Designing an antibody against a DUF2996 domain-containing protein

The target is a DUF2996 domain-containing protein from Cyanobacteriota: MSETPETAAKRPVKEKAPALEDLPFAEFVGQHFVPKLGTALQEAGATDAVVELQDLAVQGRWGSYRFAVYFAKPELNAQKAFACGPRDRTLGTLEPFLIDERKITLDLLVFGVVQRLNAQKWLTIN

The starting antibody Fv, numbered sequentially along each chain, is: VH: QVQLQESGPGLVKPSQTLSLSCTVSGGSISSRGELWSWIRQYPGKGLEWIGYILPDGITNYNPSLKSRITISQHTSENQFSLKLNSVTVADTAVYYCARKTSPSKFSSAFGIWGQGTMVTVSS VL: QSVLTQPPSASGSPGQSVTISCTGTSSDVGYELEFSWYQHHPGKAPKLIISEDDKRPSGVPDRFSGSKSGNTASLTVSGLQAEDEAEYYCSSLPNILILVFGGGTKLTVL

Predicted starting complex, target first:
């Protein structure tokens, strides 16, 4: 260990892996957010859920339902909007999504979507 | 080339509903990545964004007008429409439809506009 | 609450350069404004001349240029010509749910 004693005394064992949230936007969303959201939806009862990234939007559908998370820019901390509704008709209007959050994490994104869909009572979580 | 043309009545009485259509030619209202908007210009004043609709039917409205606006798509006619309820003289304007084209859905860049239609709200 | 402020008028002689400013305030943290510019001749539809702060759409002459510093956008029209006499509007999205236009600048070619 080549660090000074003062530095070593103030630090726990260092983790070398960077946070997932430090990845480039397309990589983070495509490799982590989309798959984890798909898994979370399936565990919540949407077993046929399909989730994908397209045009700065994470879109999902299952059964008779759909949703989208829109990012203003290809950045996790960019402003986000949410919409959801039935697949076969005009959806409602866009709503703010996590716009007051200063730090966006994978878990917050996934939890935020599931919570919005639960509020609409479209998921069958026991 | 994609072209847009507004249609609807030029005169509407106060408290009535203003109804306008925008016909799309040379392209499809359902094309992915597009955003279809209504914008108006007050006489002698600037432009005001009214709202837009995405190809999948999701809408976003100017908060100052949201309670009075309905924007709908009519895919079989290749059109999208604006309804503005309970109009007053303050709604007198030239109404435009416009298309945003961008890799980002959230840009203020409208590359294609209709010619506009004058709507007067008067008794 | 976000507002885009433009001077109400500007003028220049043929062949000169004129710069029109557009100053905005963002209501959203961690988010810089992205500006568009429109040219509007009376009786015609507005025409997009600058997008993404400094990009010219196909068919827009290169004497139109855009720039941004902080939350102030600038449109420069060089080699001023009589047909450049028009109203010019900036626009931006201060947040993902709100799209705004500036009040417009009437450019007069002397």
């Amino acid at each position: 260990m080549s660090e000074t004693p003062e530095t070593a005394a103030k630090r726990p064992v260092k983790e070398k892996a960077p946070a997932l949230e430090d990845l480039p936007f397309a990589e983070f969303v495509g490799q982590h957010f989309v798959p984890k959201l798909g898994t979370a939806l399936q565990e919540a009862g949407a077993t046929d859920a399909v989730v994908e990234l397209q045009d700065l939007a994470v879109q999902g559908r299952w059964g008779s339902y759909r949703f989208a998370v829109y990012f203003a820019k290809p950045e996790l901390n960019a402003q986000k909007a949410f919409a959801c509704g039935p697949r076969d008709r005009t959806l409602g209007t866009l709503e703010p999504f996590l716009i007051d959050e200063r730090k966006i994490t994978l878990d917050l994104l996934v939890f935020g979507v599931v919570q919005r869909l639960n509020a609409q009572k479209w998921l069958t979580i026991n | 080339q994609v072209q847009l043309q507004e249609s609807g009545p030029g005169l509407v009485k106060p408290s009535q509903t203003l109804s306008l259509s925008c016909t799309v030619s040379g392209g499809s209202i359902s094309s992915r990545g597009e955003l279809w908007s209504w914008i108006r210009q007050y006489p002698g004043k600037g432009l005001e964004w009214i709202g837009y609709i995405l190809p999948d039917g999701i809408t976003n409205y100017n908060p100052s007008l949201k309670s009075r606006i309905t924007i709908s798509q009519h895919t079989s006619e290749n059109q999208f429409s604006l309804k503005l309820n309970s109009v007053t003289v303050a709604d007198t304007a030239v109404y435009y439809c416009a298309r945003k084209t961008s890799p980002s859905k959230f840009s203020s860049a409208f590359g294609i506009w209709g010619q506009g239609t004058m709507v007067t709200v008067s008794s | 609450q976000s507002v885009l402020t433009q001077p109400p008028s500007a003028s220049g002689s043929p062949g000169q350069s004129v710069t029109i400013s557009c100053t905005g305030t963002s209501s959203d943290v961690g988010y810089e404004l992205e500006f568009s510019w429109y040219q509007h001749h009376p009786g015609k539809a507005p025409k997009l001349i600058i997008s993404e702060d400094d990009k010219r759409p196909s068919g827009v002459p290169d004497r139109f240029s855009g720039s941004k510093s902080g939350n102030t956008a600038s449109l420069t029209v060089s080699g001023l010509q009589a047909e450049d006499e028009a109203e010019y509007y900036c626009s931006s999205l201060p947040n993902i749910l709100i799209l705004v236009f500036g009040g417009g600048t009437k450019l007069t070619v002397l």

All structures and binding effects here are computed predictions, not experimental findings.

The first variant is heavy-chain D56G, in CDR-H2, where the aspartate only grazes target R66 and Y70. With D56G, the binder may well bind the target less avidly. The variant has no reliable pose, so its contacts are unknown. Glycine removes a charge and loosens the backbone, and either change might matter.

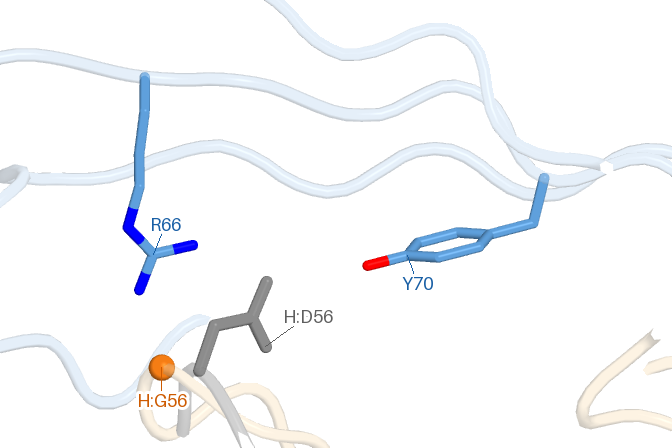
Heavy-chain D56G near target R66 and Y70, with the old side chain in gray, the new one in orange and target residues in blue. Each close-up shows one of several predicted models, with close polar atoms joined by dashes; the discussion ignores those that don't recur across predictions.

Next comes heavy-chain R32K/D56T/F106Y. R32, in CDR-H1, rests against target Q54; D56 skims target R66 and Y70; and F106, in CDR-H3, lies against target Y70, A72 and L94. With R32K/D56T/F106Y in place, predicted binding falls. The placement on the target is uncertain, and no single mutation can be blamed. The starting design remains the incumbent, the best design so far.

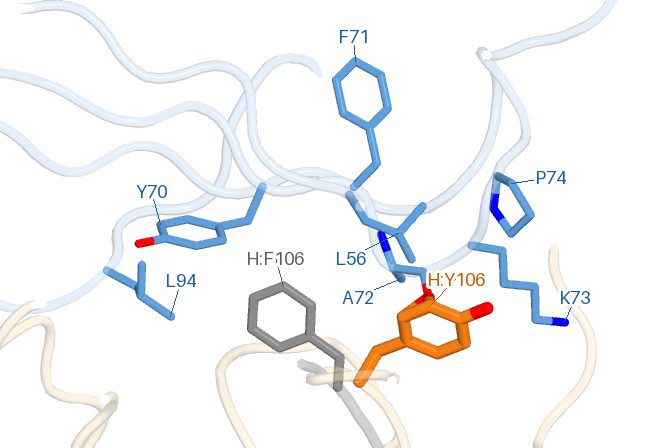
Heavy-chain F106Y among target residues including Y70, A72 and L94.

Heavy-chain G57V alters a CDR-H2 glycine in faint contact with target T90 and L91. The predicted verdict for G57V is that binding worsens. No dependable pose emerges to explain this. Valine branches close to the backbone and may restrict a loop shape that glycine allows.

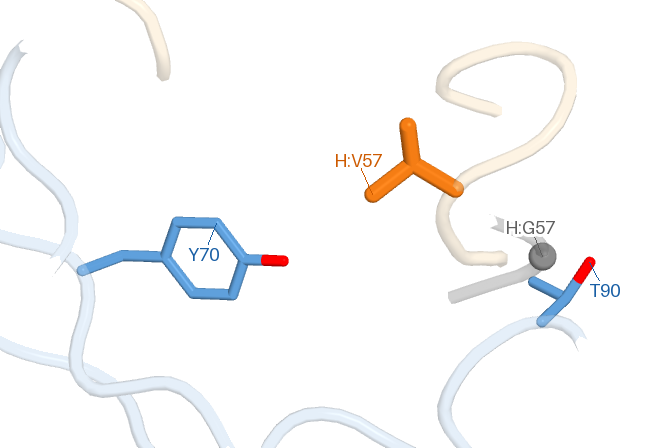
Heavy-chain G57V near target Y70 and T90.

Heavy-chain D56F replaces the aspartate at the fringe of target R66 and Y70 with an aromatic ring. The computed effect of D56F on binding, judged against the incumbent, is a large reduction. The complex cannot be modelled with confidence. Phenylalanine has neither the charge nor the hydrogen-bonding groups of aspartate, but the cause remains unresolved.

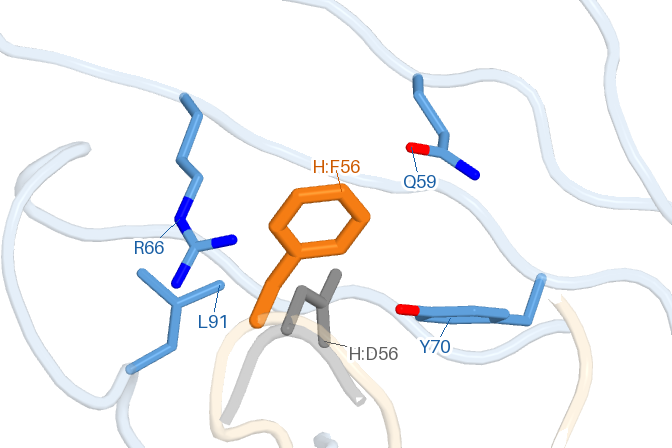
Heavy-chain D56F, overlaid on the earlier design's pose, with target Q59, R66, Y70 and L91.

Heavy-chain L54Y enlarges a CDR-H2 leucine that brushes target Y70. Here the prediction for L54Y is that binding is down. Without a trustworthy pose we can only suppose that the longer, stiffer side chain fits poorly beside the target's tyrosine.

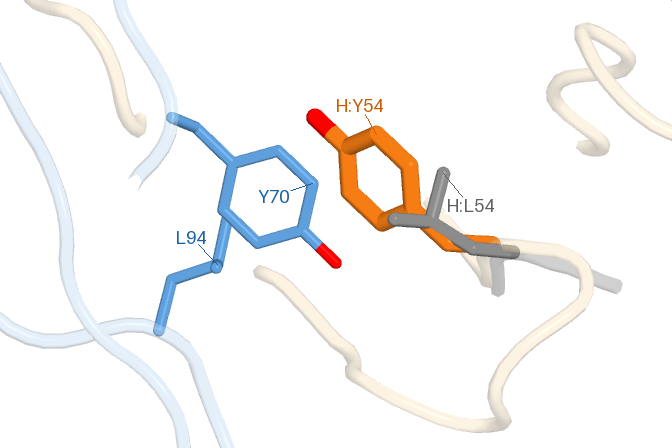
Heavy-chain L54Y, overlaid on the earlier design's pose, with target Y70 and L94.

Heavy-chain D56Y/S104A/K105E spans CDR-H2 and CDR-H3. D56 lightly contacts target R66 and Y70, S104 grazes target A72, and K105 forms a salt bridge with target D55 while leaning on target Y70. Relative to the incumbent, the D56Y/S104A/K105E variant is expected to reduce binding. Its pose is unresolved. Glutamate could be repelled by target D55, although the other mutations may contribute too.

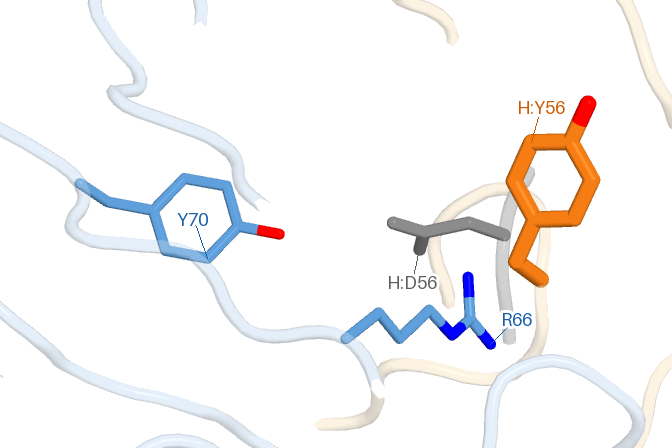
Heavy-chain D56Y, overlaid on the earlier design's pose, with target R66 and Y70.

Heavy-chain K105Y changes only that lysine, with its salt bridge to target D55 and its contact with target Y70. With K105Y, the model suggests, the binder may well bind the target more avidly. The tyrosine lies against target D55, L56 and Y70. An exposed salt bridge often earns little because water competes for both charges, so covering this surface with a broad ring is probably worth more. This variant becomes the incumbent.

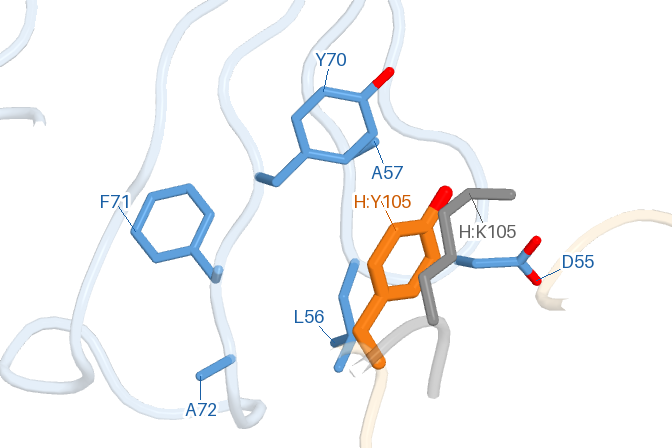
Heavy-chain K105Y with target residues including D55, L56 and Y70.

Heavy-chain G57D puts a charge on the CDR-H2 glycine, which in this incumbent just reaches target T90. With G57D in place, predicted binding stays level. The aspartate makes the same marginal contact, and heavy-chain D56 loses a backbone hydrogen bond to target R66. Glycine is apparently not essential here, but the charge finds no partner, and the incumbent stays.

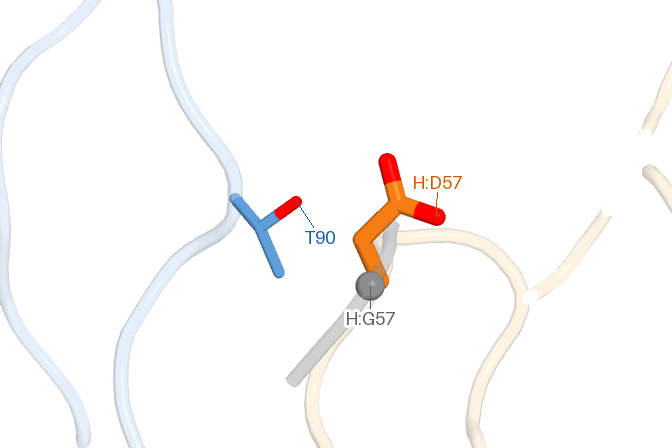
Heavy-chain G57D beside target T90.

Heavy-chain G33Y adds a ring at a CDR-H1 position with no consistent target contact. The modelled verdict for G33Y is that binding holds steady. The tyrosine settles against target D55 and light-chain D28 gains a hydrogen bond to target Q79, but heavy-chain R32 leaves target Q54. Gains and losses may cancel, and the incumbent is unchanged.

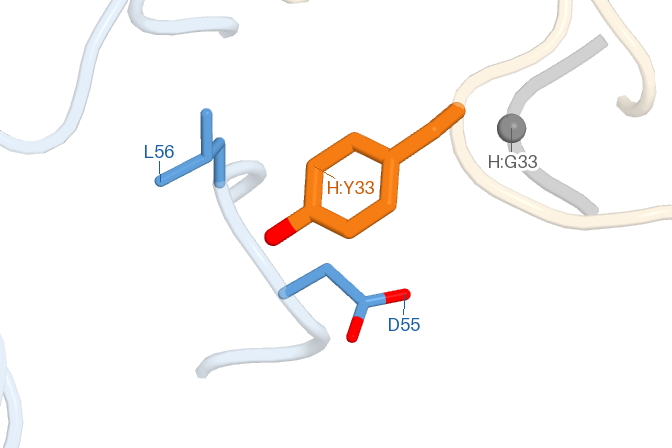
Heavy-chain G33Y with target D55 and L56.

Light-chain Y31T shrinks a CDR-L1 tyrosine that rests on target Q79. Judged against the incumbent, the predicted effect of Y31T on binding is neutral. Threonine still reaches target Q79, and light-chain D28 now contacts and hydrogen-bonds to that glutamine. The ring seems dispensable, though the mutation is not kept.

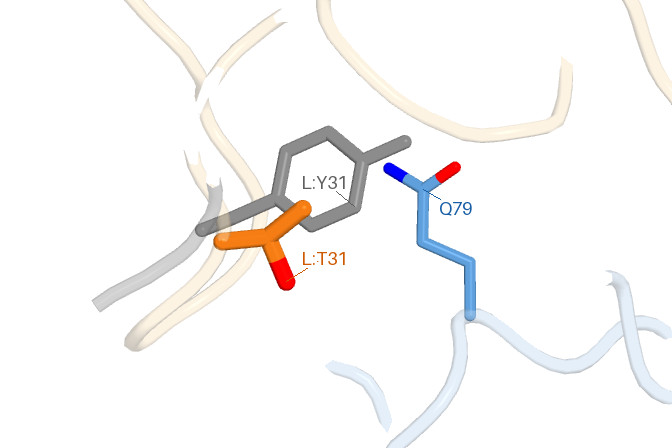
Light-chain Y31T beside target Q79.

Light-chain N95V changes a CDR-L3 asparagine that skims target Q79. Here the computed call for N95V is that binding is flat. Valine makes no lasting contact. Heavy-chain F106 trades target L94 for Q79, K80 and A81, while heavy-chain Y105 loses target L56 and light-chain I96 loses target K80. This looks like a reshuffle without net benefit, and the incumbent stands.

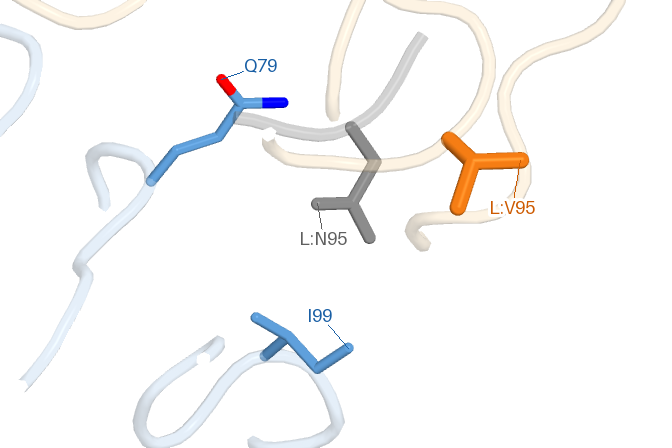
Light-chain N95V with target Q79 and I99.

Light-chain Y31D swaps the tyrosine lying against target Q79 for a short, acidic residue. Relative to the incumbent, the Y31D variant is predicted to do essentially nothing to binding. The aspartate has no stable target contact, and heavy-chain D56 loses its backbone hydrogen bond to target R66. Together with Y31T, this suggests that light-chain position 31 contributes little. The tyrosine stays.

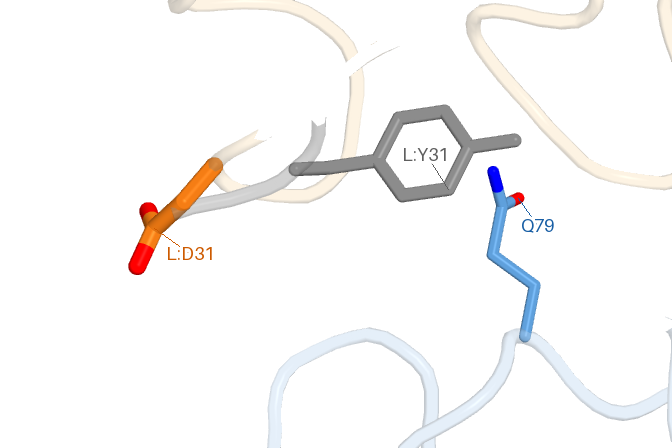
Light-chain Y31D near target Q79.

Heavy-chain G33Y/I58A/S104Y involves all three heavy-chain CDRs. G33 has no regular contact, I58 sits against target Y70, A83 and L94, and S104 grazes target A72. With G33Y/I58A/S104Y, the modelled binder may well hold the target more avidly. Heavy-chain Y33 contacts and hydrogen-bonds to target D55, which heavy-chain R32 now also meets. Heavy-chain A58 keeps target Y70 and L94 but gives up A83, and heavy-chain Y104 reaches target K73 and P74.

A ring suits the nonpolar surfaces of a proline and a lysine stem, so S104Y plausibly extends the interface. Since G33Y alone is predicted to be neutral, the gain probably needs at least one of the other mutations, but neither is tested separately. All three enter the new incumbent.

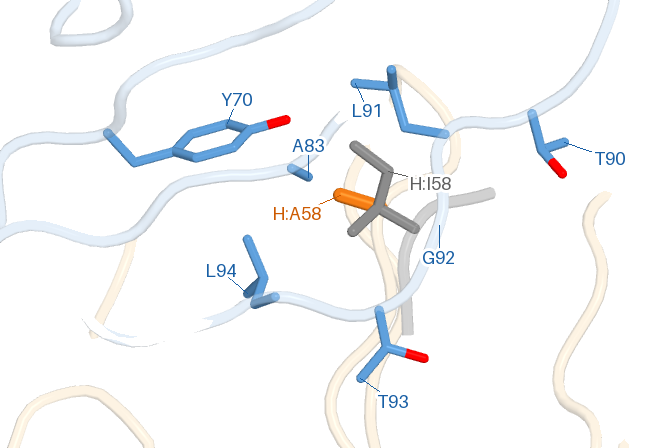
Heavy-chain I58A among target residues including Y70, A83, L91 and L94.

Heavy-chain L54P/G57Y/T59S falls wholly within CDR-H2. L54 rests on target Y70, G57 brushes target T90 and L91, and T59 makes backbone-to-backbone hydrogen bonds with target G92 and L94. With L54P/G57Y/T59S in place, computed binding falls.

Heavy-chain P54 and S59 have no persistent contacts, while Y57 lies against target Y70 and L94. Heavy-chain D56 gains a salt bridge to target R66, and both it and heavy-chain A58 form backbone hydrogen bonds with target L91. However, heavy-chain Y52 and A58 lose target L94, and heavy-chain R32 loses target D55. The loop appears to shift, and its new bonds may not repay the lost backbone pairing. We cannot assign this to one mutation, and none is retained.

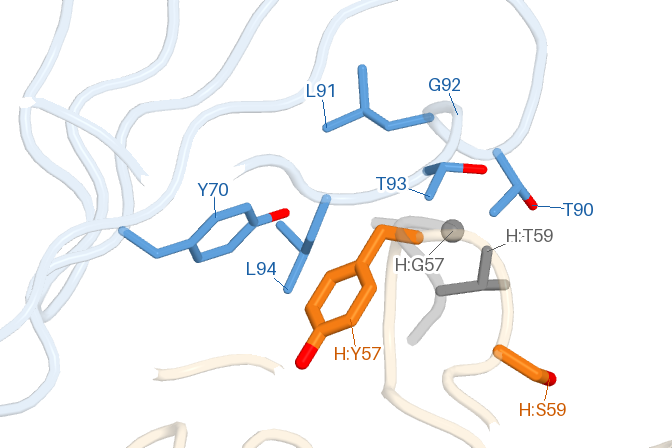
Heavy-chain G57Y and T59S with target residues including Y70, L91, G92 and L94.

Heavy-chain D56W replaces an aspartate that now contacts and hydrogen-bonds to target Y70. The predicted verdict for D56W is steady binding. Tryptophan spreads across target Q54, Q59, R66, Y70 and L91 and forms a backbone hydrogen bond with L91, while heavy-chain Y104 loses target K73. The added surface may only offset the lost interactions, so the incumbent stays. Bulk is evidently tolerated here, and because the surrounding design has changed, these contacts do not explain the earlier D56F result.

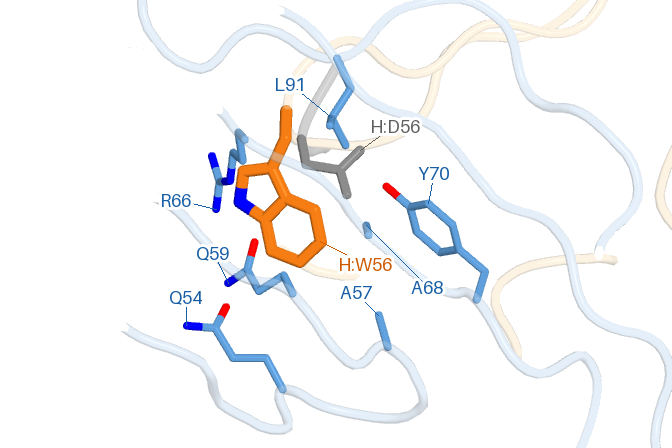
Heavy-chain D56W with target residues including Q54, Q59, R66, Y70 and L91.

Heavy-chain T59I/Y105Q/F106S changes the threonine whose backbone pairs with target G92 and L94, along with two CDR-H3 rings. Y105 covers target D55, L56, A57 and Y70, and F106 covers target Y70, A72 and L94. The expected effect of T59I/Y105Q/F106S on binding, judged against the incumbent, is a reduction.

Heavy-chain I59 preserves the backbone pairing. Heavy-chain Q105 merely skims target A72, while S106 contacts target A72 and K73 and forms a backbone hydrogen bond with A72. Further backbone bonds to target L91 and Q79 appear, but heavy-chain R32 loses target D55 and heavy-chain Y104 loses target K73. Removing both rings from target Y70 is the likeliest cost, although no mutation is isolated. The incumbent stands.

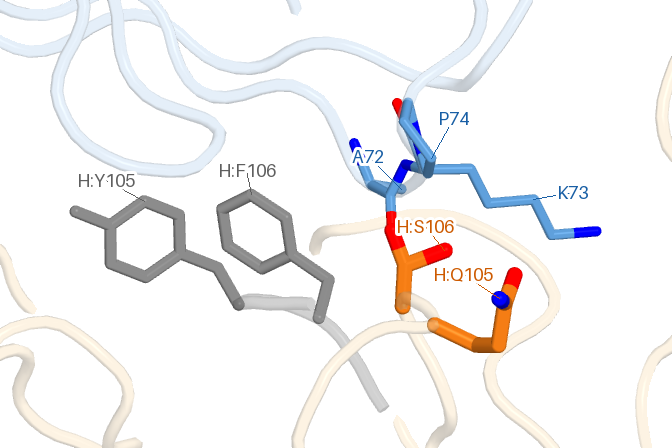
Heavy-chain Y105Q and F106S with target A72, K73 and P74, the old binder overlaid on the new pose.

Heavy-chain R32S shortens the CDR-H1 arginine, which now lies against target D55 and forms a salt bridge with it. Here the modelled call for R32S is that binding is up. Serine hydrogen-bonds to target D55, and neighbouring heavy-chain Y33 gains a hydrogen bond to the backbone of target L56, although heavy-chain Y52 loses target L94. The small side chain may satisfy the aspartate while giving the tyrosine room to settle. This variant becomes the incumbent.

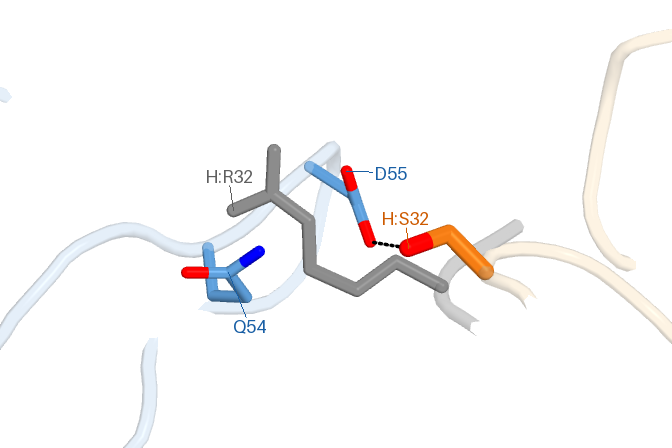
Heavy-chain R32S with target Q54 and D55.

The best design overall carries heavy-chain R32S/G33Y/I58A/S104Y/K105Y and an unchanged light chain. It has a confidently modelled interface and is predicted to bind far better than the starting design.

Its sequence is: VH: QVQLQESGPGLVKPSQTLSLSCTVSGGSISSSYELWSWIRQYPGKGLEWIGYILPDGATNYNPSLKSRITISQHTSENQFSLKLNSVTVADTAVYYCARKTSPYYFSSAFGIWGQGTMVTVSS VL: QSVLTQPPSASGSPGQSVTISCTGTSSDVGYELEFSWYQHHPGKAPKLIISEDDKRPSGVPDRFSGSKSGNTASLTVSGLQAEDEAEYYCSSLPNILILVFGGGTKLTVL

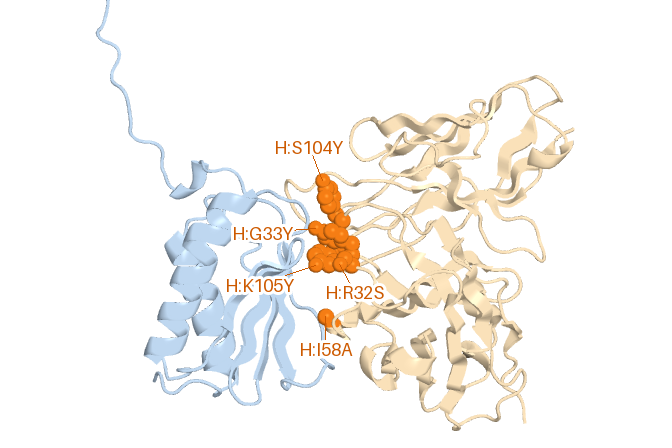
The final complex, with the target in pale blue, the binder in pale orange and side chains that differ from the start as orange spheres.

The predictions favor aromatic coverage around target Y70, a strand residue contacted by both CDR-H2 and CDR-H3. Tyrosine at heavy-chain 105 spans target L56, A57 and Y70, and phenylalanine at heavy-chain 106 bridges Y70, A72 and L94. Tyrosine at heavy-chain 104, supported only in combination, reaches target K73 and P74. Near target D55 and L56, the predictions favor uncharged side chains that can pack or hydrogen-bond, with serine at heavy-chain 32 beside tyrosine at 33. Both replacements of a salt bridge to D55 by such a residue improve predicted binding.

In CDR-H2, the predictions favor keeping leucine at heavy-chain 54, aspartate at 56 and the backbone pairing of 59 with target G92 and L94, while alanine suffices at 58. Hydrophobic light-chain I96 and L97 complete the interface against the target loops around Q79 and L94, though neither is varied. Light-chain 31 and 95 tolerate the changes tried but offer no gain.

The predictions disfavor tyrosine at heavy-chain 54, glycine or phenylalanine at 56, and valine at 57, at least in the starting design. On the weaker evidence of combined mutations, they also argue against an acid facing target D55, disrupting the CDR-H2 backbone pairing, and exchanging the rings at heavy-chain 105 and 106 for polar, nonaromatic side chains.